User: How does this minibinder sit on its target, the pEK499-p136 HEPN domain-containing protein from an unclassified Acidovorax?

Target: MEKQDELLIASYYALTWWAETLNQRHFESPAFDAMPFRDTFVKSRLQSGEGPIALLMPSLYVALVLPRETIFDQYASDFEAIDRQLGRFARNVQTTYKKEQEGNIAFTRHIRNAVSHARTEWMGDGARFHDENSKTSEAFSAEIGIQGLNWLMSALQQIVLKRVRDIQIRQASDNNA

Starting binder: MTKRERIRQRFIQKFMELMMDMVEAMLRSVEVQKTSGDEEEKKKAQKEFAEYMAALHKKVEALFDEYERLMKEAES

Structure prediction before any mutation:
């Protein structure tokens, strides 16, 4: 099993755990309220409704940054479809990237770069992502609201799941040797 | 439980601990963004978060390199 396969499996565990935590409204539950924390700052912020934004950064990190070019190359058509849908969610989109002037904006690659360099601004209703190429001075900026970000996380989780299933199928076939 | 399964479980546990450290760092950075009226303080907090993320990424890579070494040693 390759290093990148292990990263994707760990990413799938993390994404699944966080998605279930949010879907079940765990941070707003009596069970979570009863959990002791040594430092109550994190607990209080999660209880106040900041769970989705708090889990956004680690979710984007494990889904986009860690798998790098492997996932982008293998699922190029899926990412093209995601980029088209993000064009419908995004607001205040600005890009000077030459390849993007005809409307094919690579939102997921820009978001990966923004997360990798921590060039994100967190807002109460979403996030703003900034990307730039220092050699060409090309720049990208876009805002995506909570609904678009939740949609993006679900779409990325499905891509990671596709890869995990492919790994499991190959491992089962190898055991027949 | 096999040795390889134990190594994998420990790797996943440590990885999830690093991800929870990221959650805390993210929340503290957001708190500064929300409560500060000083743009220079906000810029400083953003820069500190970026430095934290770079260091965290190195820790993740080191964790993964250790995992690969242990799994290779556990091969028969």
């Amino acid at each position: 099993m390759e290093k990148q396969d292990e990263l994707l499996i760990a990413s799938y565990y993390a994404l699944t755990w966080w998605a279930e935590t949010l879907n079940q409204r765990h941070f707003e539950s009596p069970a979570f309220d009863a959990m002791p924390f040594r430092d109550t700052f994190v607990k209080s912020r999660l209880q106040s409704g900041e769970g989705p934004i708090a889990l956004l950064m680690p979710s984007l990190y494990v889904a986009l940054v860690l798998p790098r070019e492997t996932i982008f190359d293998q699922y190029a058509s899926d990412f093209e479809a995601i980029d088209r849908q993000l064009g419908r969610f995004a607001r205040n989109v600005q890009t000077t990237y030459k390849k993007e002037q005809e409307g094919n904006i690579a939102f997921t690659r820009h978001i990966r770069n923004a997360v990798s360099h921590a060039r994100t601004e967190w807002m109460g209703d979403g996030a703003r992502f900034h990307d730039e190429n220092s050699k060409t001075s090309e720049a990208f900026s876009a805002e995506i609201g909570i609904q678009g970000l939740n949609w993006l996380m679900s779409a990325l989780q499905q891509i990671v799941l596709k890869r995990v299933r492919d790994i499991q199928i190959r491992q089962a076939s190898d055991n027949n040797a | 439980m096999t040795k390889r399964e134990r190594i994998r479980q420990r790797f996943i546990q440590k990885f999830m601990e690093l991800m929870m450290d990221m959650v805390e760092a993210m929340l503290r950075s957001v708190e500064v963004q929300k409560t500060s009226g000083d743009e220079e303080e906000k810029k400083k907090a953003q820069k500190e978060f970026a430095e934290y993320m770079a260091a965290l990424h190195k820790k993740v890579e080191a964790l993964f390199d250790e995992y690969e070494r242990l799994m290779k040693e556990a091969e028969s």

Model: Its first helix lays methionines and Leu27 across a largely hydrophobic surface that includes target Trp18, Leu46, Ala54 and Met57. The second helix runs from target Ala118 to Lys3, and salt bridges line the edges. All structures and binding effects here are computed estimates awaiting experimental confirmation.

User: What happens with Arg8 to Asn and Arg28 to Gln in the binder's first helix?

Model: Predicted affinity decreases. The neutral amides give up salt bridges to target Glu6 and Asp39, a likely cost, though Gln28 still rests against target Phe41.

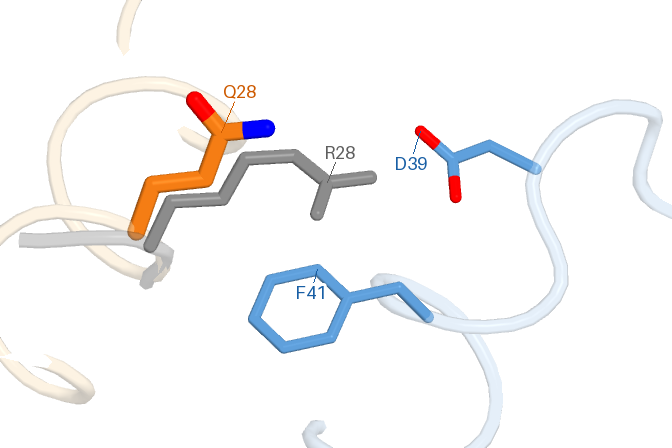
Arg28 to Gln near target Asp39 and Phe41, with the old side chain gray, the new one orange and target residues blue. Here and below, any dashes link polar atoms that lie close in one sampled model; only those that persist from model to model count as bonds in the text.

User: And Val23 to Met with Arg28 to Tyr?

Model: This candidate is predicted to boost binding and becomes the incumbent. Valine reaches only target Ala54, whereas the longer methionine adds Leu46 and Leu55. Tyr28 trades the salt bridge to target Asp39 for a hydrogen bond and lies against Phe41. Either mutation could be responsible.

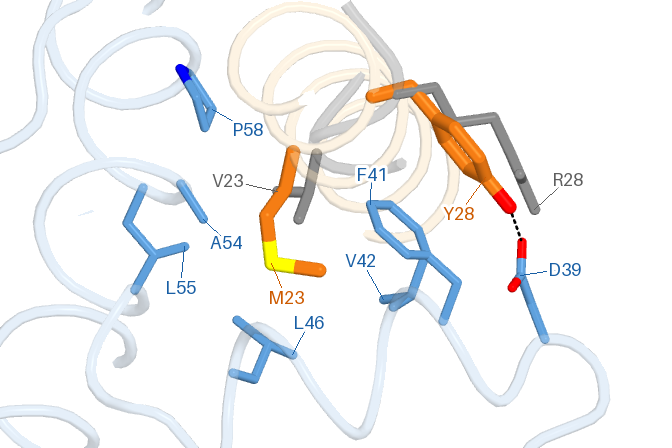
Val23 to Met and Arg28 to Tyr among target Asp39, Phe41, Leu46, Ala54 and Leu55.

User: What about Lys34 to Asn with Ala54 to Ile, one in each binder helix?

Model: They are expected to hurt badly. Asn34 loses the salt bridge to target Glu50. Ile54 newly touches target Ala118, but binder Gln46 loses its hydrogen bond to that residue's backbone, perhaps through crowding.

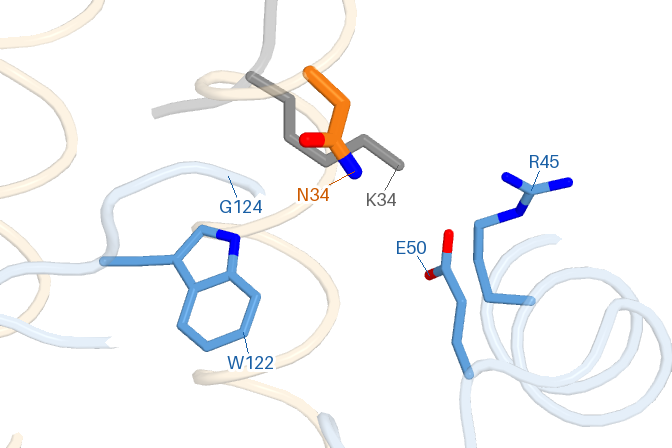
Lys34 to Asn near target Arg45, Glu50 and Gly124.

User: How do Ser29 to Asn and Ala50 to Asn fare?

Model: Predicted affinity increases, making this the incumbent. Ala50 only grazes a target loop, while Asn50 nestles against target Ala118 and hydrogen-bonds to Thr120, including its backbone. That seems the likelier contributor, since Asn29 merely brushes target Trp122.

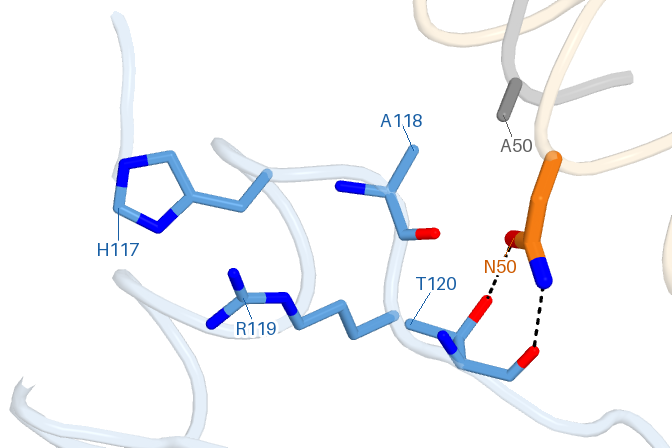
Ala50 to Asn beside target Ala118 and Thr120.

User: What of Glu24 to Lys with Met26 to Phe?

Model: The pair is predicted to diminish binding. Position 24 still touches target Val42, and position 26 still meets target Ile53, Ala54, Met57 and Trp122. Binder Met19 loses target Pro58, but the contacts offer no clear explanation.

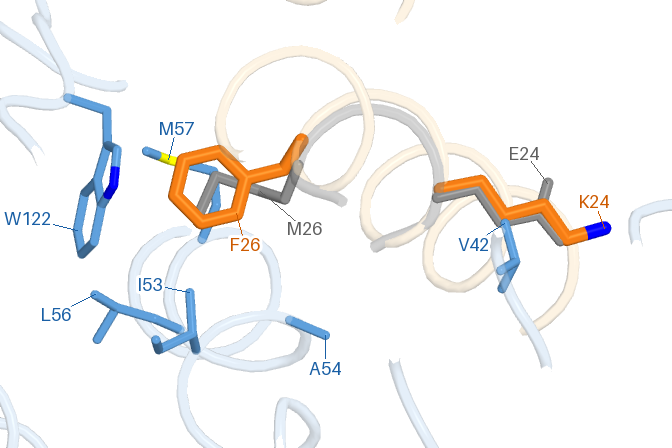
Glu24 to Lys and Met26 to Phe near target Val42, Ile53, Met57 and Trp122.

User: Suppose Tyr28 to Ile, Phe49 to Leu, Phe64 to His and Tyr67 to Arg come together?

Model: That candidate is far less likely to bind, by the model. Ile28 cannot hydrogen-bond to target Asp39, Leu49 loses target Met57, and His64 loses target Leu66. Arg67 gains a salt bridge to target Glu6, apparently too little to offset the lost packing.

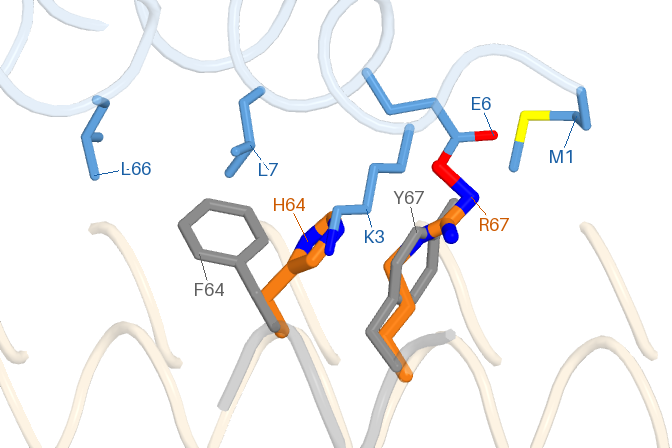
Phe64 to His and Tyr67 to Arg near target Lys3, Glu6, Leu7 and Leu66.

User: And Met16 to Gln, Met26 to Phe, Ala55 to Glu and His57 to Phe?

Model: These are predicted to be severely damaging, and the binder has no reliable placement from which to read new contacts. Glutamine may be too polar to replace Met16 against target Trp17 and Trp18, and phenylalanine cannot make His57's hydrogen bond to target Tyr61.

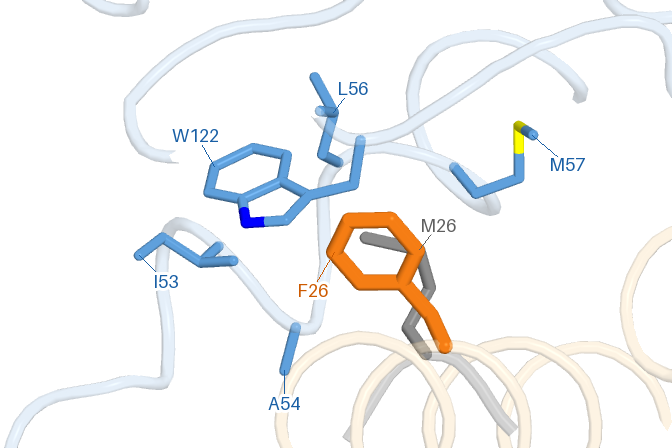
Met26 to Phe with target Ile53, Ala54, Met57 and Trp122.

User: How about Met26 to Tyr with Glu31 to Ile?

Model: Predicted affinity decreases sharply. Tyr26 picks up target Leu56 but leaves Trp122, and Ile31 cannot form the salt bridge to target Arg45. Binder Leu27 also loses target Val42 and Arg45, suggesting a poorer central fit.

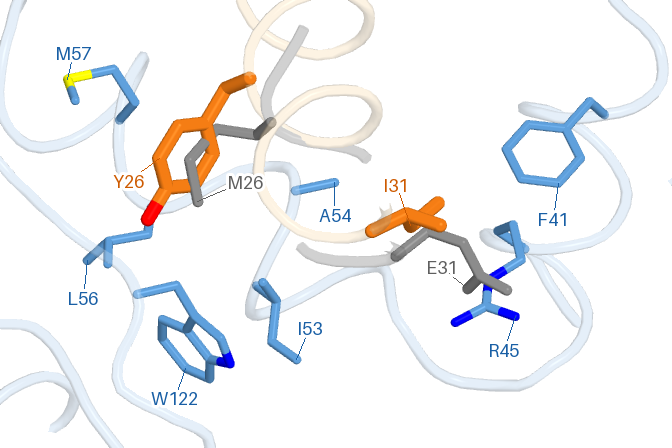
Met26 to Tyr and Glu31 to Ile near target Arg45, Leu56 and Trp122.

User: What do Met22 to Val and Met26 to Phe do?

Model: They are expected to hurt. The shorter Val22 touches target Met57 instead of Tyr61. Phe26 keeps methionine's partners, but binder Phe49 loses target Trp122, possibly displaced by the rigid ring.

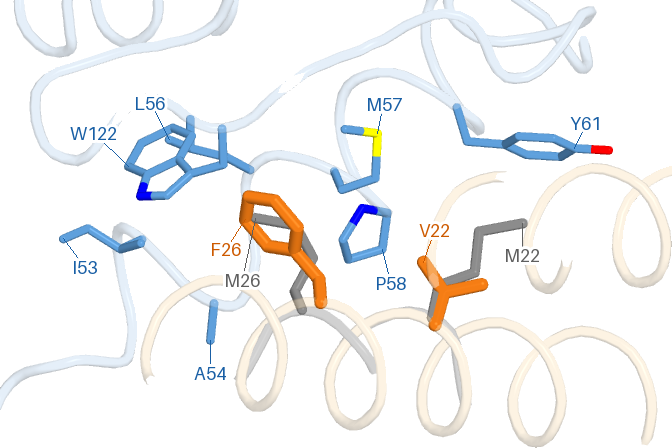
Met22 to Val and Met26 to Phe near target Met57, Tyr61 and Trp122.

User: And Met23 to Ile with Phe64 to Leu?

Model: By the model, this candidate is less likely to bind. Branched Ile23 shifts from target Leu46 and Ala54 toward Trp18 and Pro58, while the smaller Leu64 loses target Leu66. Their separate effects are unclear.

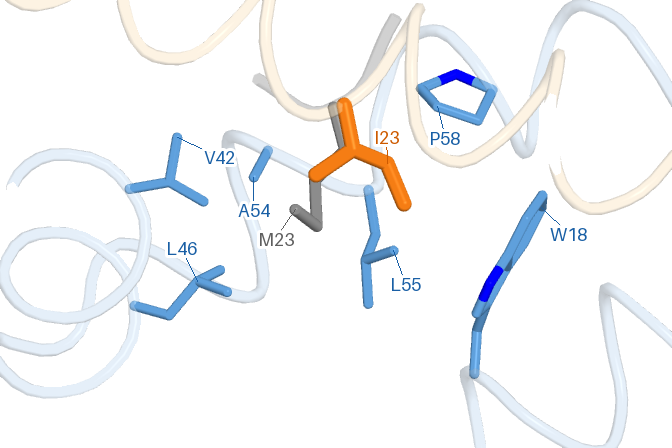
Met23 to Ile among target Trp18, Leu46, Ala54 and Pro58.

User: What about Phe11 to Lys, Met23 to Glu, Met26 to Trp and Phe64 to Leu?

Model: The set is predicted to be tolerated, with no real gain, so the incumbent stays. Glu23 loses target Leu46 and Leu55, while Trp26 hydrogen-bonds to target Ile53's backbone and reaches Leu56 and Glu121, which may compensate. Lys11 skims target Leu7, and Leu64 exchanges target Leu66 for Gln4.

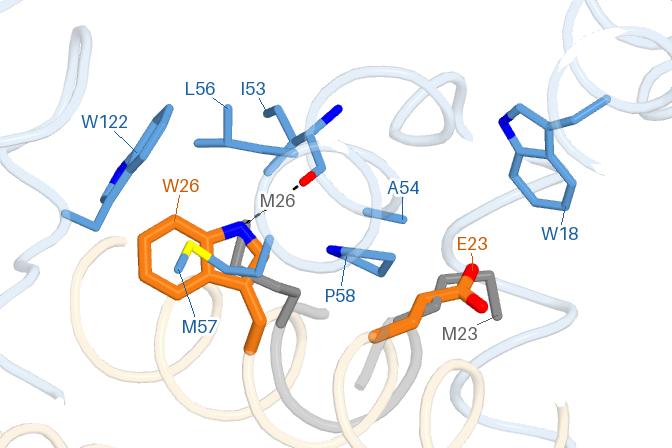
Met23 to Glu and Met26 to Trp near target Trp18, Ile53, Leu56 and Trp122.

User: How do Phe11 to Tyr and Gln33 to Arg compare?

Model: They are predicted to diminish binding greatly. Arg33 adds a salt bridge to target Glu121 and a hydrogen bond to Trp122's backbone, and position 11 still has no lasting contact. Binder Met26 loses target Ile53 and Ala54, so the polar gains may come at the expense of packing.

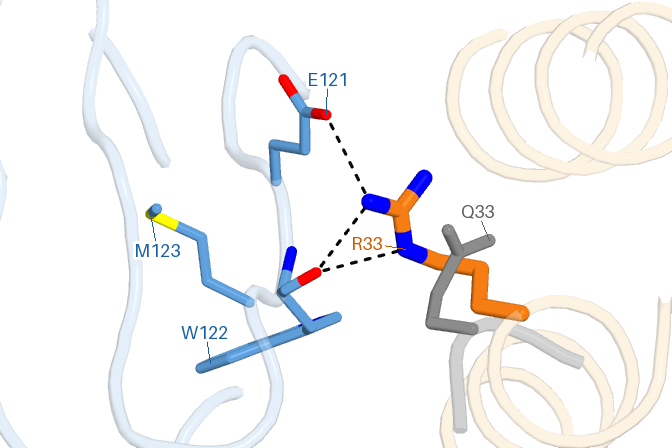
Gln33 to Arg beside target Glu121 and Trp122.

User: And Phe11 to Tyr, Met23 to Glu, Asn29 to His and Tyr67 to Ile?

Model: Predicted affinity decreases steeply. Glu23 puts a charge by a hydrophobic patch and retains only target Ala54, here without Trp26 alongside. Ile67 loses the hydrogen bond to target Glu6. Tyr11 and His29 hardly engage the target.

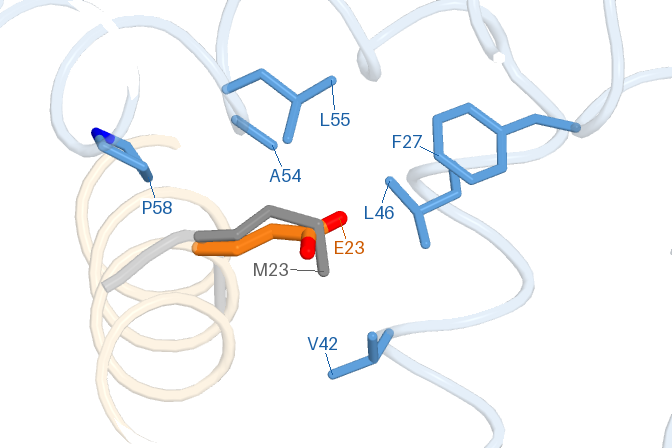
Met23 to Glu near target Leu46, Ala54 and Leu55.

User: What of Phe11 to Leu, Glu31 to Asp, Gln46 to Asn and Phe64 to Leu?

Model: Together they are predicted to be advantageous and form the new incumbent. Asp31 loses the salt bridge to target Arg45 but also escapes repulsion from target Glu50. Asn46 keeps the hydrogen bond to target Trp122's backbone, Leu64 retains only target Leu7, and Leu11 has no lasting contact. Binder Gln33 settles against target Trp122 and Met123, but the gain has no obvious single source.

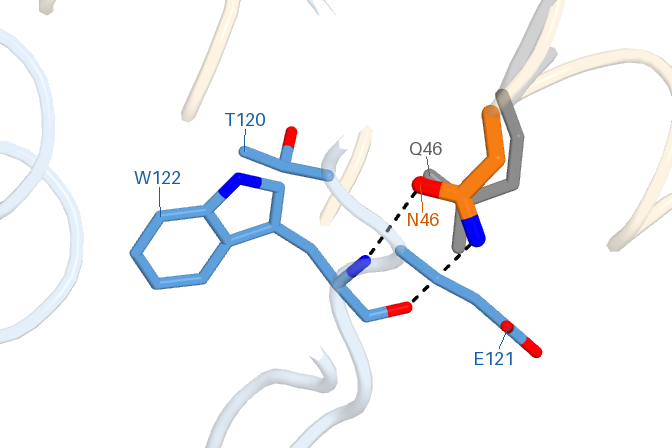
Gln46 to Asn beside target Glu121 and Trp122.

User: How about Arg8 to Lys, Met20 to Gly, Glu24 to Lys and Tyr28 to Arg?

Model: Predicted affinity is about unchanged, and the incumbent stands. Lys8 preserves the salt bridge to target Glu6, Arg28 restores one to target Asp39, and Lys24 still touches target Val42. Gly20 gives up target Trp18, a loss these may balance.

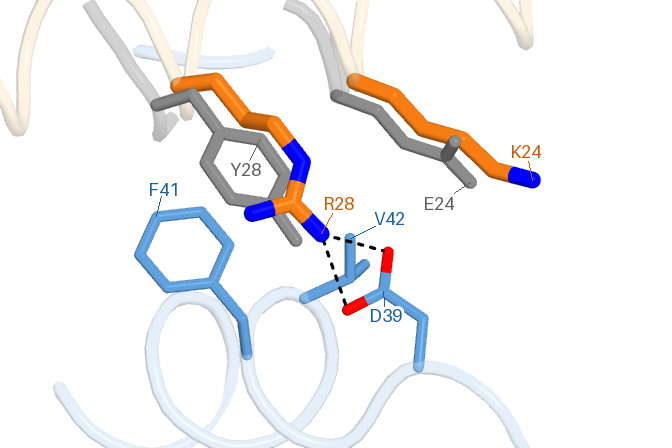
Tyr28 to Arg and Glu24 to Lys near target Asp39, Phe41 and Val42.

User: And Arg8 to Lys with Lys34 to Asn?

Model: These are predicted to be tolerated, without displacing the incumbent. Lys8 still pairs with target Glu6, while Asn34 drops the salt bridge to target Glu50. That bridge looks dispensable here, hinting that binder Ile54 drove the earlier decline, although the backgrounds differ.

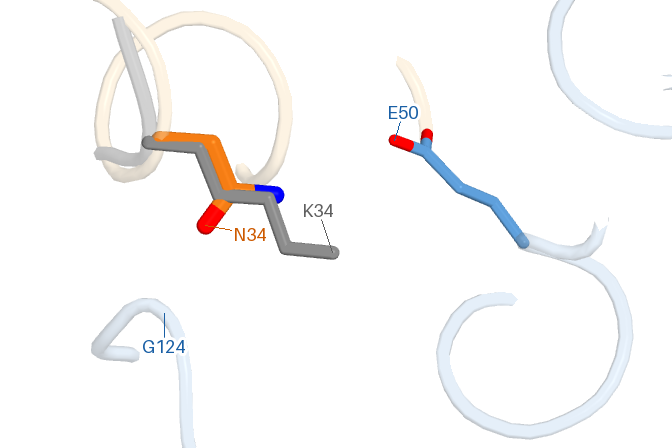
Lys34 to Asn near target Glu50 and Gly124.

User: Which design comes out best?

Model: The incumbent carrying Leu11, Met23, Tyr28, Asn29, Asp31, Asn46, Asn50 and Leu64. By the model, it is far more likely to bind than the starting design, and its interface is confidently placed.

Final binder: MTKRERIRQRLIQKFMELMMDMMEAMLYNVDVQKTSGDEEEKKKANKEFNEYMAALHKKVEALLDEYERLMKEAES

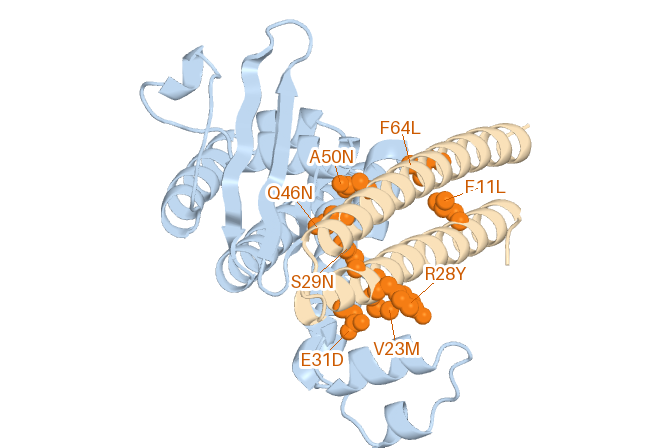
The final complex, with the target pale blue, the binder pale orange and side chains differing from the start as orange spheres.

User: So what does this target want from a binder?

Model: The predictions favor a hydrophobic first-helix face, with binder Met16, Met19, Met22, Met23, Met26 and Leu27 covering target Trp18, Leu46, Ala54, Met57 and Tyr61. Around it, they favor a positive residue at binder position 8 for target Glu6, tyrosine or arginine at 28 for target Asp39, and short amides at 46 and 50 for the target's Thr120 to Trp122 strand. The best design also keeps Phe49, His57 and Tyr67.

They disfavor candidates with Phe or Tyr at binder position 26, although Trp is tolerated in one combination, and those with Tyr11, Ile23, Arg33 or Ile54. An extra salt bridge does not appear to repay lost packing. Because every candidate combines mutations, these preferences remain inferences.